# Side-chain substitutions in a minibinder for a corrinoid adenosyltransferase

A site built from loops and short helical stretches asks a binder to satisfy several kinds of chemistry at once. On the ATP:corrinoid adenosyltransferase BtuR/CobO/CobP from Thermoproteaceae, aliphatic and aromatic side chains lie among charged groups and exposed backbone, so covering the nonpolar surface risks burying polar atoms without partners. Every structure and every effect on binding described here comes from computation, not experiment.

Target sequence: MGLVLLYTGDGKGKTTAALGLVLRAVGHGYRVVIAHLMKTLIYRGEYVGEYLAIKKFLGDYVDIYSLDPDQHLTPRDVLRAALDRAREVKPFLLILDEVNNAVANGYLTADEVINGIRSLPPEVNVVLTGRDAPREFMEIADLITIMESRKHYFDRGIVGVRGLEW

Starting minibinder, 79 residues: MDLFEEAMAILEEAVKRSGLDEEVLERIREKLREAFETGDFSALKEEIREKFDDAEFYYLAIQLKNYEDEVRALRRRRQ

The two are predicted to dock like this:
């Protein structure tokens, strides 16, 4: 594996920052693999905006894996699929979205994630996102960004804003 | 569509996929109704954990989080 970037904390922006790297990497012609470990691509019956944008404009460069009830997938299944794809295509960027909280909630172990990404070729950079990053992820990371929540419109009863949150 | 009806449709499909019976479906409906009235989805999540396998449980928990957030936001606006 190459560099390990860790985006964590309670503030909004962790997944959005990783998606910004997708745009940058694809702009240079690089391939990207994305795994959403604690998310689906559907918000209340509609595809999330980043999935639609990727399929419409970036589809030749980006592989996406997420939970899918028709395929009976667990977070571990999604992780395995993404790691297998990364070994196959050796992407510039592997994003493990919500992996921090998948470990913190006990759906995965830190060791299986670390062992999985350490098996990757040196050209593969890895992004780990989510709240409650385990200590083991903090120790292996080359970059750590903690997003602090100072103010949030949820306090005013605003949630699920199309285009901002999905 | 009504938020309750949307969430219930997701749960109905999960019951169907899992081959669970009408008694389980009705218990889930009752727990969802209580969750919408109180804003507390804990009892519903426990029922889902007990009745479904891991793959279905993880999917349902994630989907229901969207509705839990909507319900809690509505309750904040009433305060």
């Amino acid at each position: 594996m190459g560099l390990v970037l860790l985006y964590t904390g309670d503030g909004k922006g962790k997944t959005t920052a990783a998606l910004g790297l997708v745009l940058r990497a694809v702009g240079h012609g690089y391939r990207v693999v994305i795994a959403h470990l604690m998310k689906t691509l559907i918000y209340r019956g509609e595809y999330v905006g980043e999935y639609l944008a990727i399929k419409k404009f970036l589809g030749d460069y980006v592989d996406i894996y997420s939970l899918d009830p028709d395929q009976h997938l667990t977070p571990r299944d999604v992780l395995r699929a993404a790691l297998d794809r990364a070994r196959e295509v050796k992407p510039f960027l592997l994003i493990l979205d919500e992996v921090n909280n998948a470990v913190a909630n006990g759906y995965l172990t830190a060791d299986e994630v670390i062992n999985g990404i350490r098996s990757l070729p040196p050209e593969v950079n890895v992004v780990l996102t989510g709240r409650d990053a385990p200590r083991e992820f903090m120790e292996i990371a080359d970059l750590i960004t903690i997003m602090e929540s100072r103010k949030h419109y949820f306090d005013r009863g605003i949630v699920g804003v199309r285009g901002l949150e999905w | 569509m009504d938020l309750f009806e949307e969430a219930m449709a997701i749960l109905e499909e999960a019951v169907k996929r899992s081959g669970l019976d009408e008694e389980v479906l009705e218990r889930i409906r009752e727990k969802l109704r209580e969750a919408f009235e109180t804003g507390d989805f804990s009892a519903l999540k426990e029922e889902i954990r007990e009745k479904f396998d891991d793959a279905e449980f993880y999917y349902l928990a994630i989907q229901l989080k969207n509705y839990e957030d909507e319900v809690r936001a509505l309750r904040r606006r009433r305060q």

The binder meets the target mainly through helix 4, with further contacts from helix 1 and the loop preceding helix 4. Each variant is made from the best design so far, the incumbent, and compared with it.

## Y58V

Predicted affinity for the Y58V variant goes up. On binder helix 4, the tyrosine lies against target T74, P75 and Y107. Valine keeps the last two and exchanges T74 for target M38. Elsewhere, binder R76 gains target D155, while binder I62 loses target L67. A compact, branched side chain may fit this hydrophobic patch better than a long phenol. Y58V is carried forward.

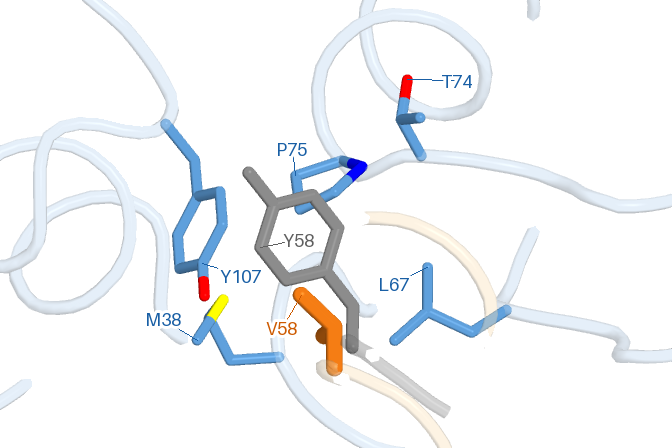
Y58V beside target M38, L67, T74, P75 and Y107, with the old side chain in gray, the new one in orange and target residues in blue. These views use one predicted model apiece and draw its polar contacts as dashes; only those that persist from model to model count as bonds in the text.

## A73L

The predicted verdict on A73L is a greatly impaired binder. Leucine touches the same target residues as the helix 4 alanine, G157 and V159, but binder R76 loses target D155 and binder R77 stops resting against target G157. The extra bulk probably holds this end of the helix away from the target loop. Alanine stays.

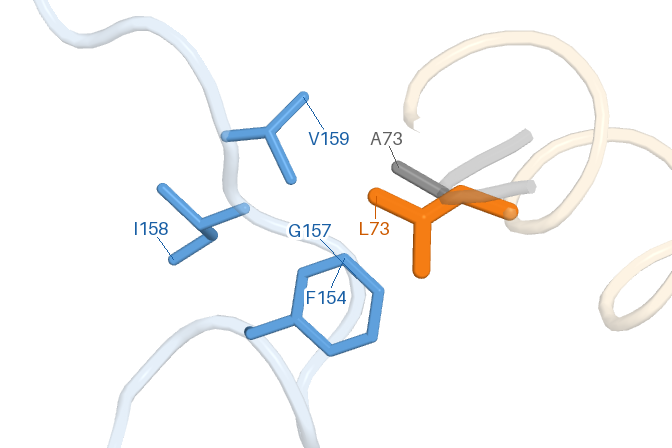
A73L with target F154, G157, I158 and V159.

## R49Y

Our model suggests that R49Y has little effect on recognition of the target. The arginine, on binder helix 3, only grazes target Y107, and tyrosine finds no lasting partner. The position appears peripheral, and the incumbent stands.

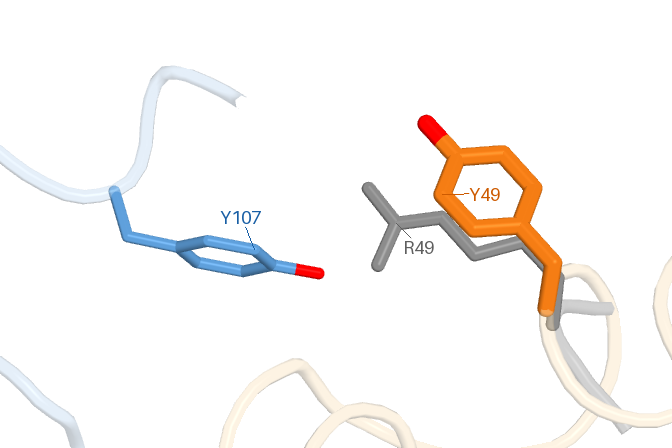
R49Y with target Y107.

## A55R

Within the binder, A55R sharply decreases predicted affinity for the target. Alanine, early in helix 4, sits against target H72. Arginine keeps that contact, hydrogen-bonds to the H72 backbone, reaches target T74 and forms a salt bridge with target D77. However, binder D53 loses its hydrogen bond to H72, and binder R17 leaves target P69. Accommodating the long side chain seems to cost more than its new interactions repay, and it is not kept.

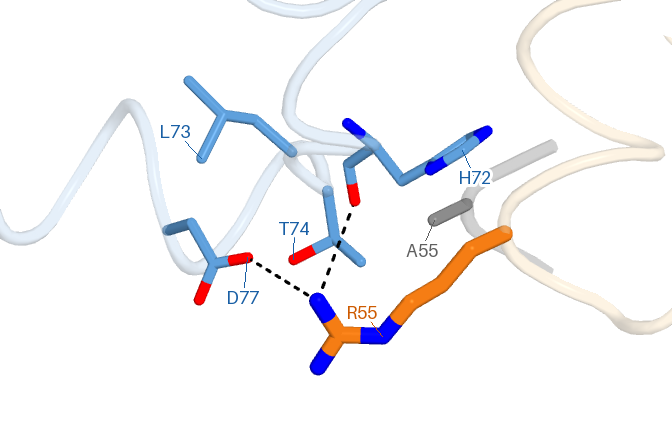
A55R with target H72, L73, T74 and D77.

## D54E

If you make D54E in this binder, modelled binding goes up. Aspartate at this helix 4 position has no persistent target contact, whereas glutamate lies against target T74 and Y107. The charge is unchanged and no salt bridge appears, so the likely benefit is the reach of one more methylene. D54E joins Y58V in the incumbent.

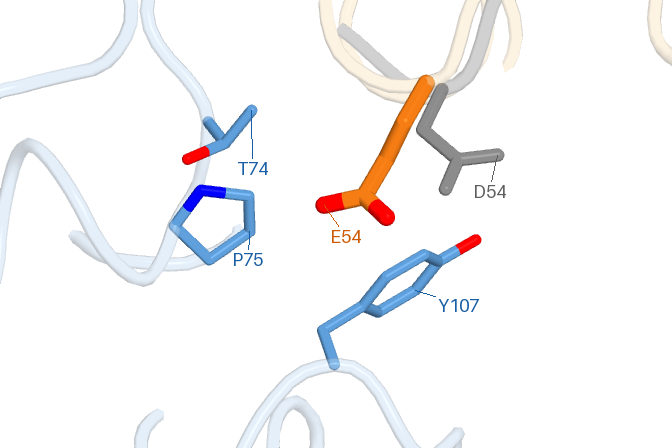
D54E with target T74, P75 and Y107.

## R17N

Predicted affinity for the R17N variant goes down. From binder helix 1, arginine extends to target P69, while asparagine makes no stable contact. The shorter side chain probably cannot span the gap to the proline ring, and arginine is retained.

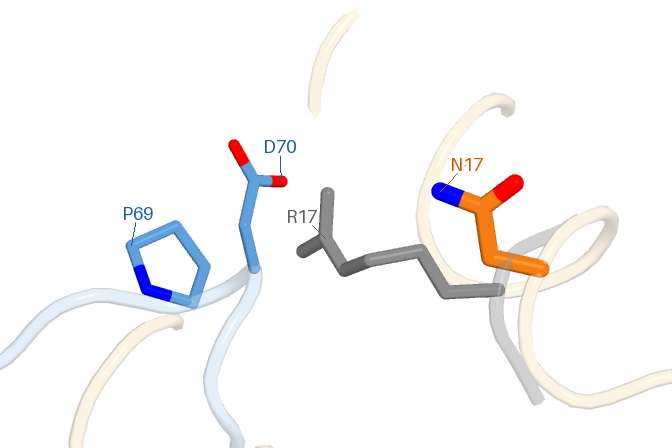
R17N with target P69 and D70.

## E70D

For E70D, the computed verdict is a much weaker binder. The helix 4 glutamate hydrogen-bonds to target Y43, forms a salt bridge with target R44 and touches target V159. Aspartate preserves only the salt bridge. Charge alone therefore seems insufficient here, with glutamate's length allowing it to engage the surrounding surface as well. The incumbent keeps E70.

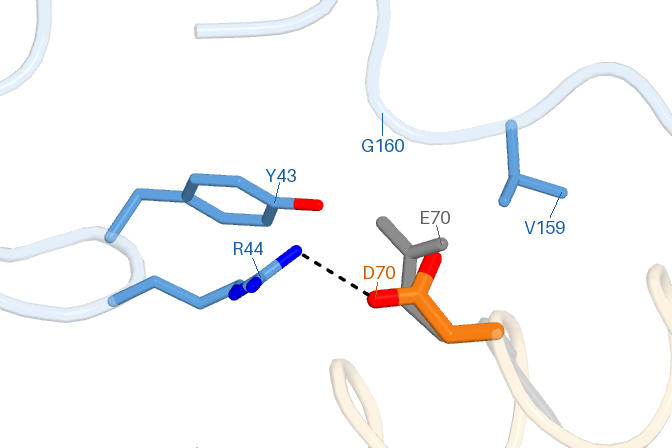
E70D with target Y43, R44, V159 and G160.

## D69R

Our model suggests that D69R leaves recognition of the target about the same. Both side chains rest on target V159 from helix 4, and binder R76 picks up a contact with target G157. Tolerance of a charge reversal implies that the aspartate's charge contributes little. The substitution is not adopted.

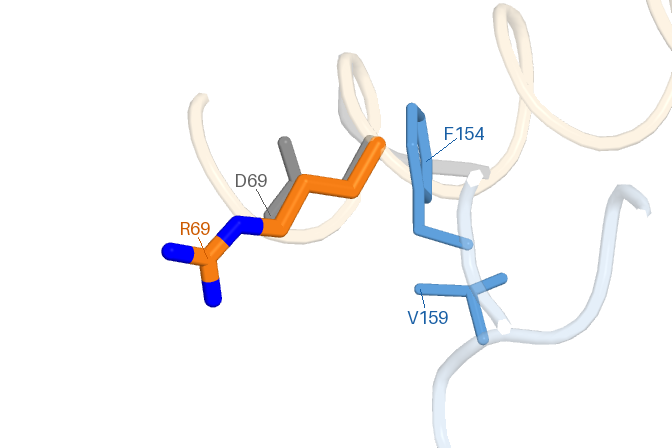
D69R with target F154 and V159.

## D69K

The D69K change does not appreciably alter the binder's computed affinity. Lysine also maintains the contact with target V159, and it brings its positive charge near target K12 without an evident net penalty. As with arginine, the position seems indifferent to charge, and binder D69 stays.

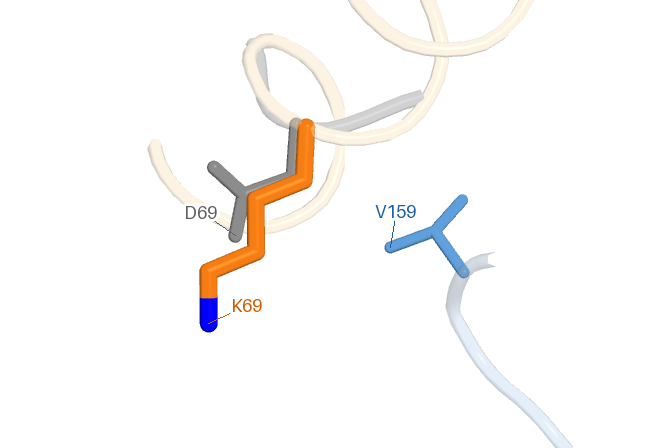
D69K with target V159.

## Y59H

If you make Y59H, binding is expected to go down. The helix 4 tyrosine spans target T40 and P69. Histidine keeps P69 and gives up T40, instead touching target L67 and D68 and hydrogen-bonding to the backbone of target L73. Meanwhile binder R17, E54 and V58 lose target P69, T74 and M38, respectively. The smaller ring may settle in a way that unseats its neighbors, and tyrosine is retained.

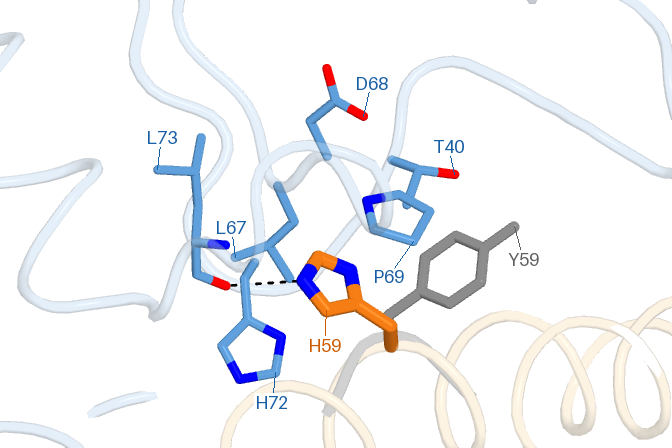
Y59H with target T40, L67, D68, P69, H72 and L73.

## R72Q

Predicted affinity for the R72Q variant stays about the same. Arginine and glutamine alike merely brush target F154 from helix 4, so there is apparently little to lose by removing the charge. The incumbent is unchanged.

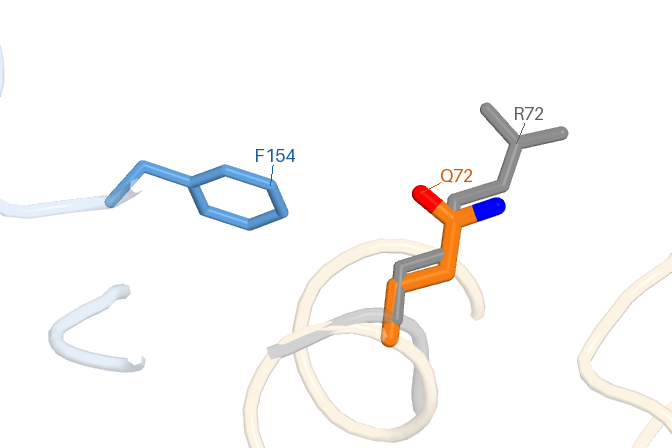
R72Q with target F154.

## D53Y

The modelled verdict on D53Y is a severely impaired binder. Aspartate, in the loop before helix 4, hydrogen-bonds to target H72, and tyrosine holds no contact in its place. Losing that bond is the simplest explanation, although an aspartate just ahead of a helix can also stabilize its first turn. Binder D53 stays.

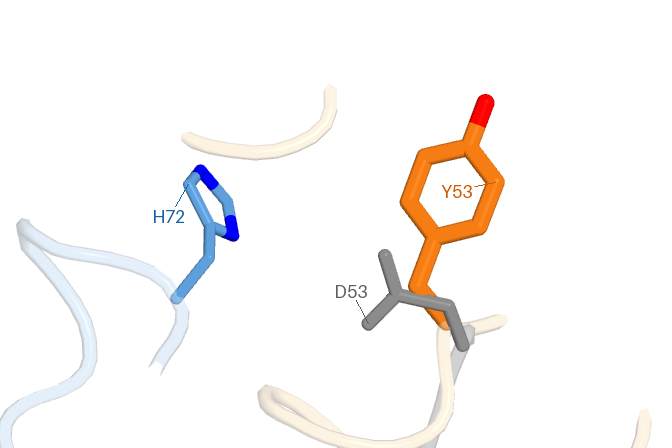
D53Y with target H72.

## A55Y

Our model suggests that A55Y strongly hinders recognition of the target. Where alanine simply touches target H72, tyrosine also hydrogen-bonds to it and reaches target T74. As with arginine here, binder D53 loses its bond to H72 and binder R17 loses target P69. Binder E54 also comes off T74. The ring appears to win its contacts by displacing others, and the variant is set aside.

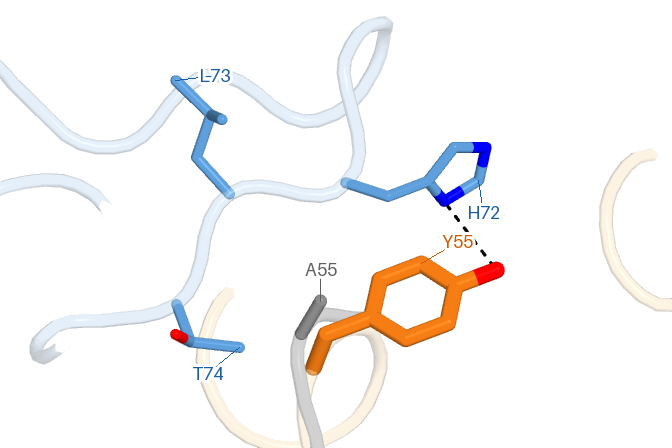
A55Y with target H72, L73 and T74.

## A55T

Within the binder, A55T greatly decreases predicted affinity. Threonine keeps alanine's contact with target H72 and adds target T74, but binder E54 loses T74 and binder V58 loses target P75. The hydrogen bond from binder D53 survives, so its loss cannot explain every result at position 55. Crowding is the more consistent inference, since all three replacements are larger than alanine, which is retained.

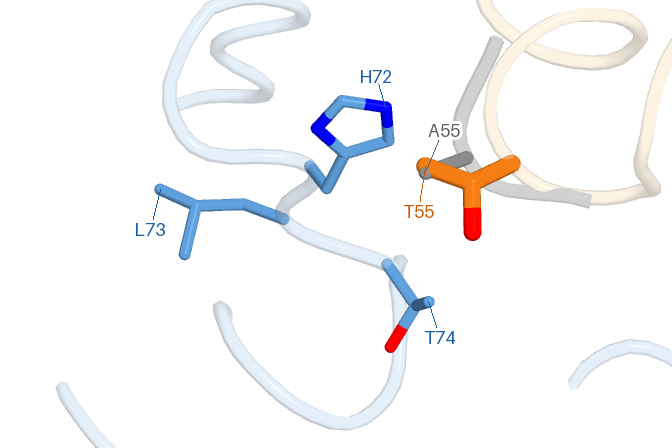
A55T with target H72, L73 and T74.

## R17M

If you make R17M in this binder, computed binding goes down. Methionine is flexible and nonpolar, in principle a reasonable partner for proline, yet it does not sustain arginine's contact with target P69. Arginine's greater length or its charge may be needed to hold it there. The incumbent stands.

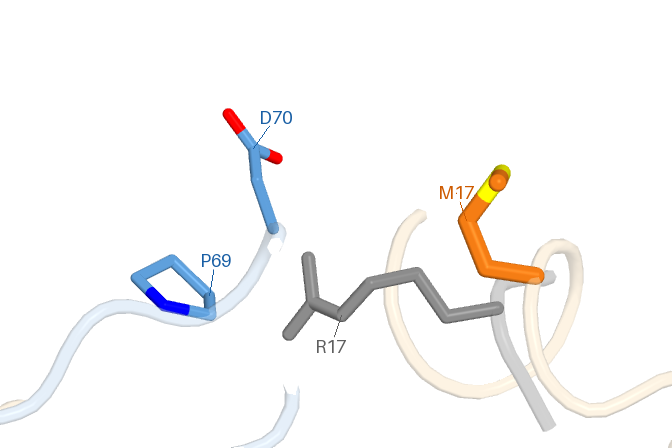
R17M with target P69 and D70.

## I62D

Predicted affinity for the I62D variant goes up. Isoleucine, in the middle of helix 4, lies against target M38 and K39. Aspartate keeps K39, gives up M38 and hydrogen-bonds to the backbone of target T40. Binder Q63 gains a bond to the backbone of target I42, binder V58 reaches target L67, and binder R72 settles on target F154. In exchange, binder E70 loses its bond to target Y43 and binder R76 leaves F154.

The target loop's backbone plausibly suits a hydrogen-bond acceptor better than a hydrocarbon. The nearby lysine may also favor a negative charge, though no salt bridge is seen. I62D is carried forward with Y58V and D54E.

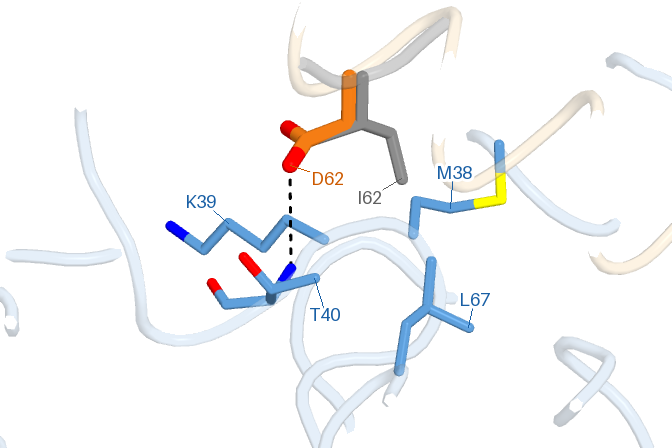
I62D with target M38, K39, T40 and L67.

## R76L

For R76L, the predicted verdict is a roughly equivalent binder. Near the end of helix 4, arginine touches target D155 and G157, while leucine touches target F154 and D155. One contact seems to compensate for the other, and the incumbent keeps arginine.

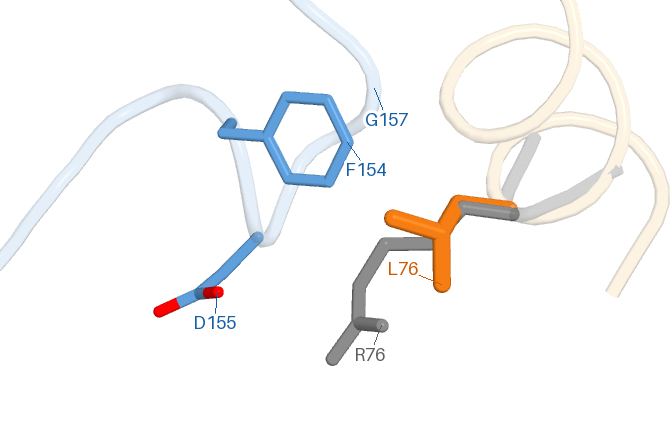
R76L with target F154, D155 and G157.

## R17G

Our model suggests that R17G hinders recognition of the target. Removing the side chain removes the contact with target P69. Glycine might also loosen binder helix 1, but asparagine and methionine fare similarly, which points to the lost contact as the shared cause. Arginine stays.

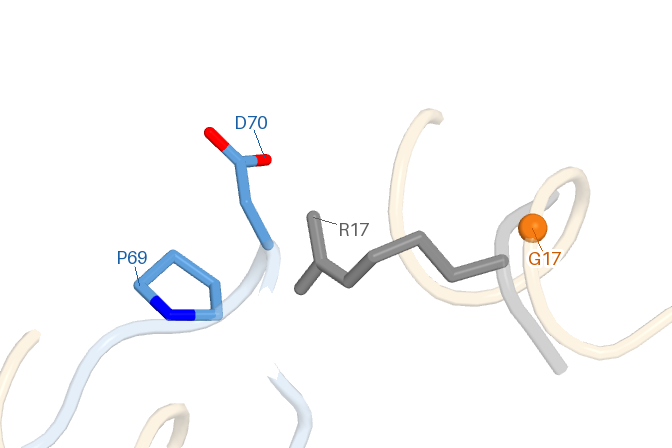
R17G with target P69 and D70.

## D54E/Y58V/I62D

The best design overall is D54E/Y58V/I62D. It is predicted to bind far better than the starting design, and its interface is modelled with confidence.

Final sequence: MDLFEEAMAILEEAVKRSGLDEEVLERIREKLREAFETGDFSALKEEIREKFDEAEFVYLADQLKNYEDEVRALRRRRQ

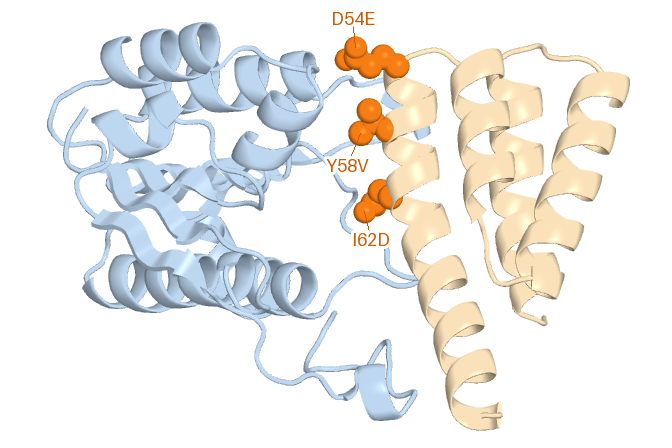
The whole final complex, with the target in pale blue, the binder in pale orange and the D54E/Y58V/I62D side chains as orange spheres.

## What this target wants from a binder

The predictions favor a helix that combines compact hydrophobic packing with well-placed polar groups. At binder position 58, valine suits the patch formed by target M38, L67, P75 and Y107, while tyrosine at 59 spans target T40 and P69. Along the target's K39 to I42 loop, the preference is for backbone hydrogen bonds, supplied by binder D62 and Q63.

The favored acidic residues have particular shapes: aspartate at binder position 53 bonds to target H72, glutamate at 54 reaches target T74 and Y107, and glutamate at 70 pairs with target R44 while touching V159. At binder position 17, arginine is the only residue tried that holds target P69. The substitutions tried at binder positions 49, 69, 72 and 76 make little predicted difference. Binder E6, Q63, N66, Y67 and R77 also contact the target, but their individual importance is untested.

Above all, the predictions argue against enlarging binder A55 or A73, shortening E70, or replacing D53 with a bulky aromatic. They also caution against judging a side chain by its own new contacts, since at positions 55 and 59 these come with losses among neighboring residues and weaker modelled binding.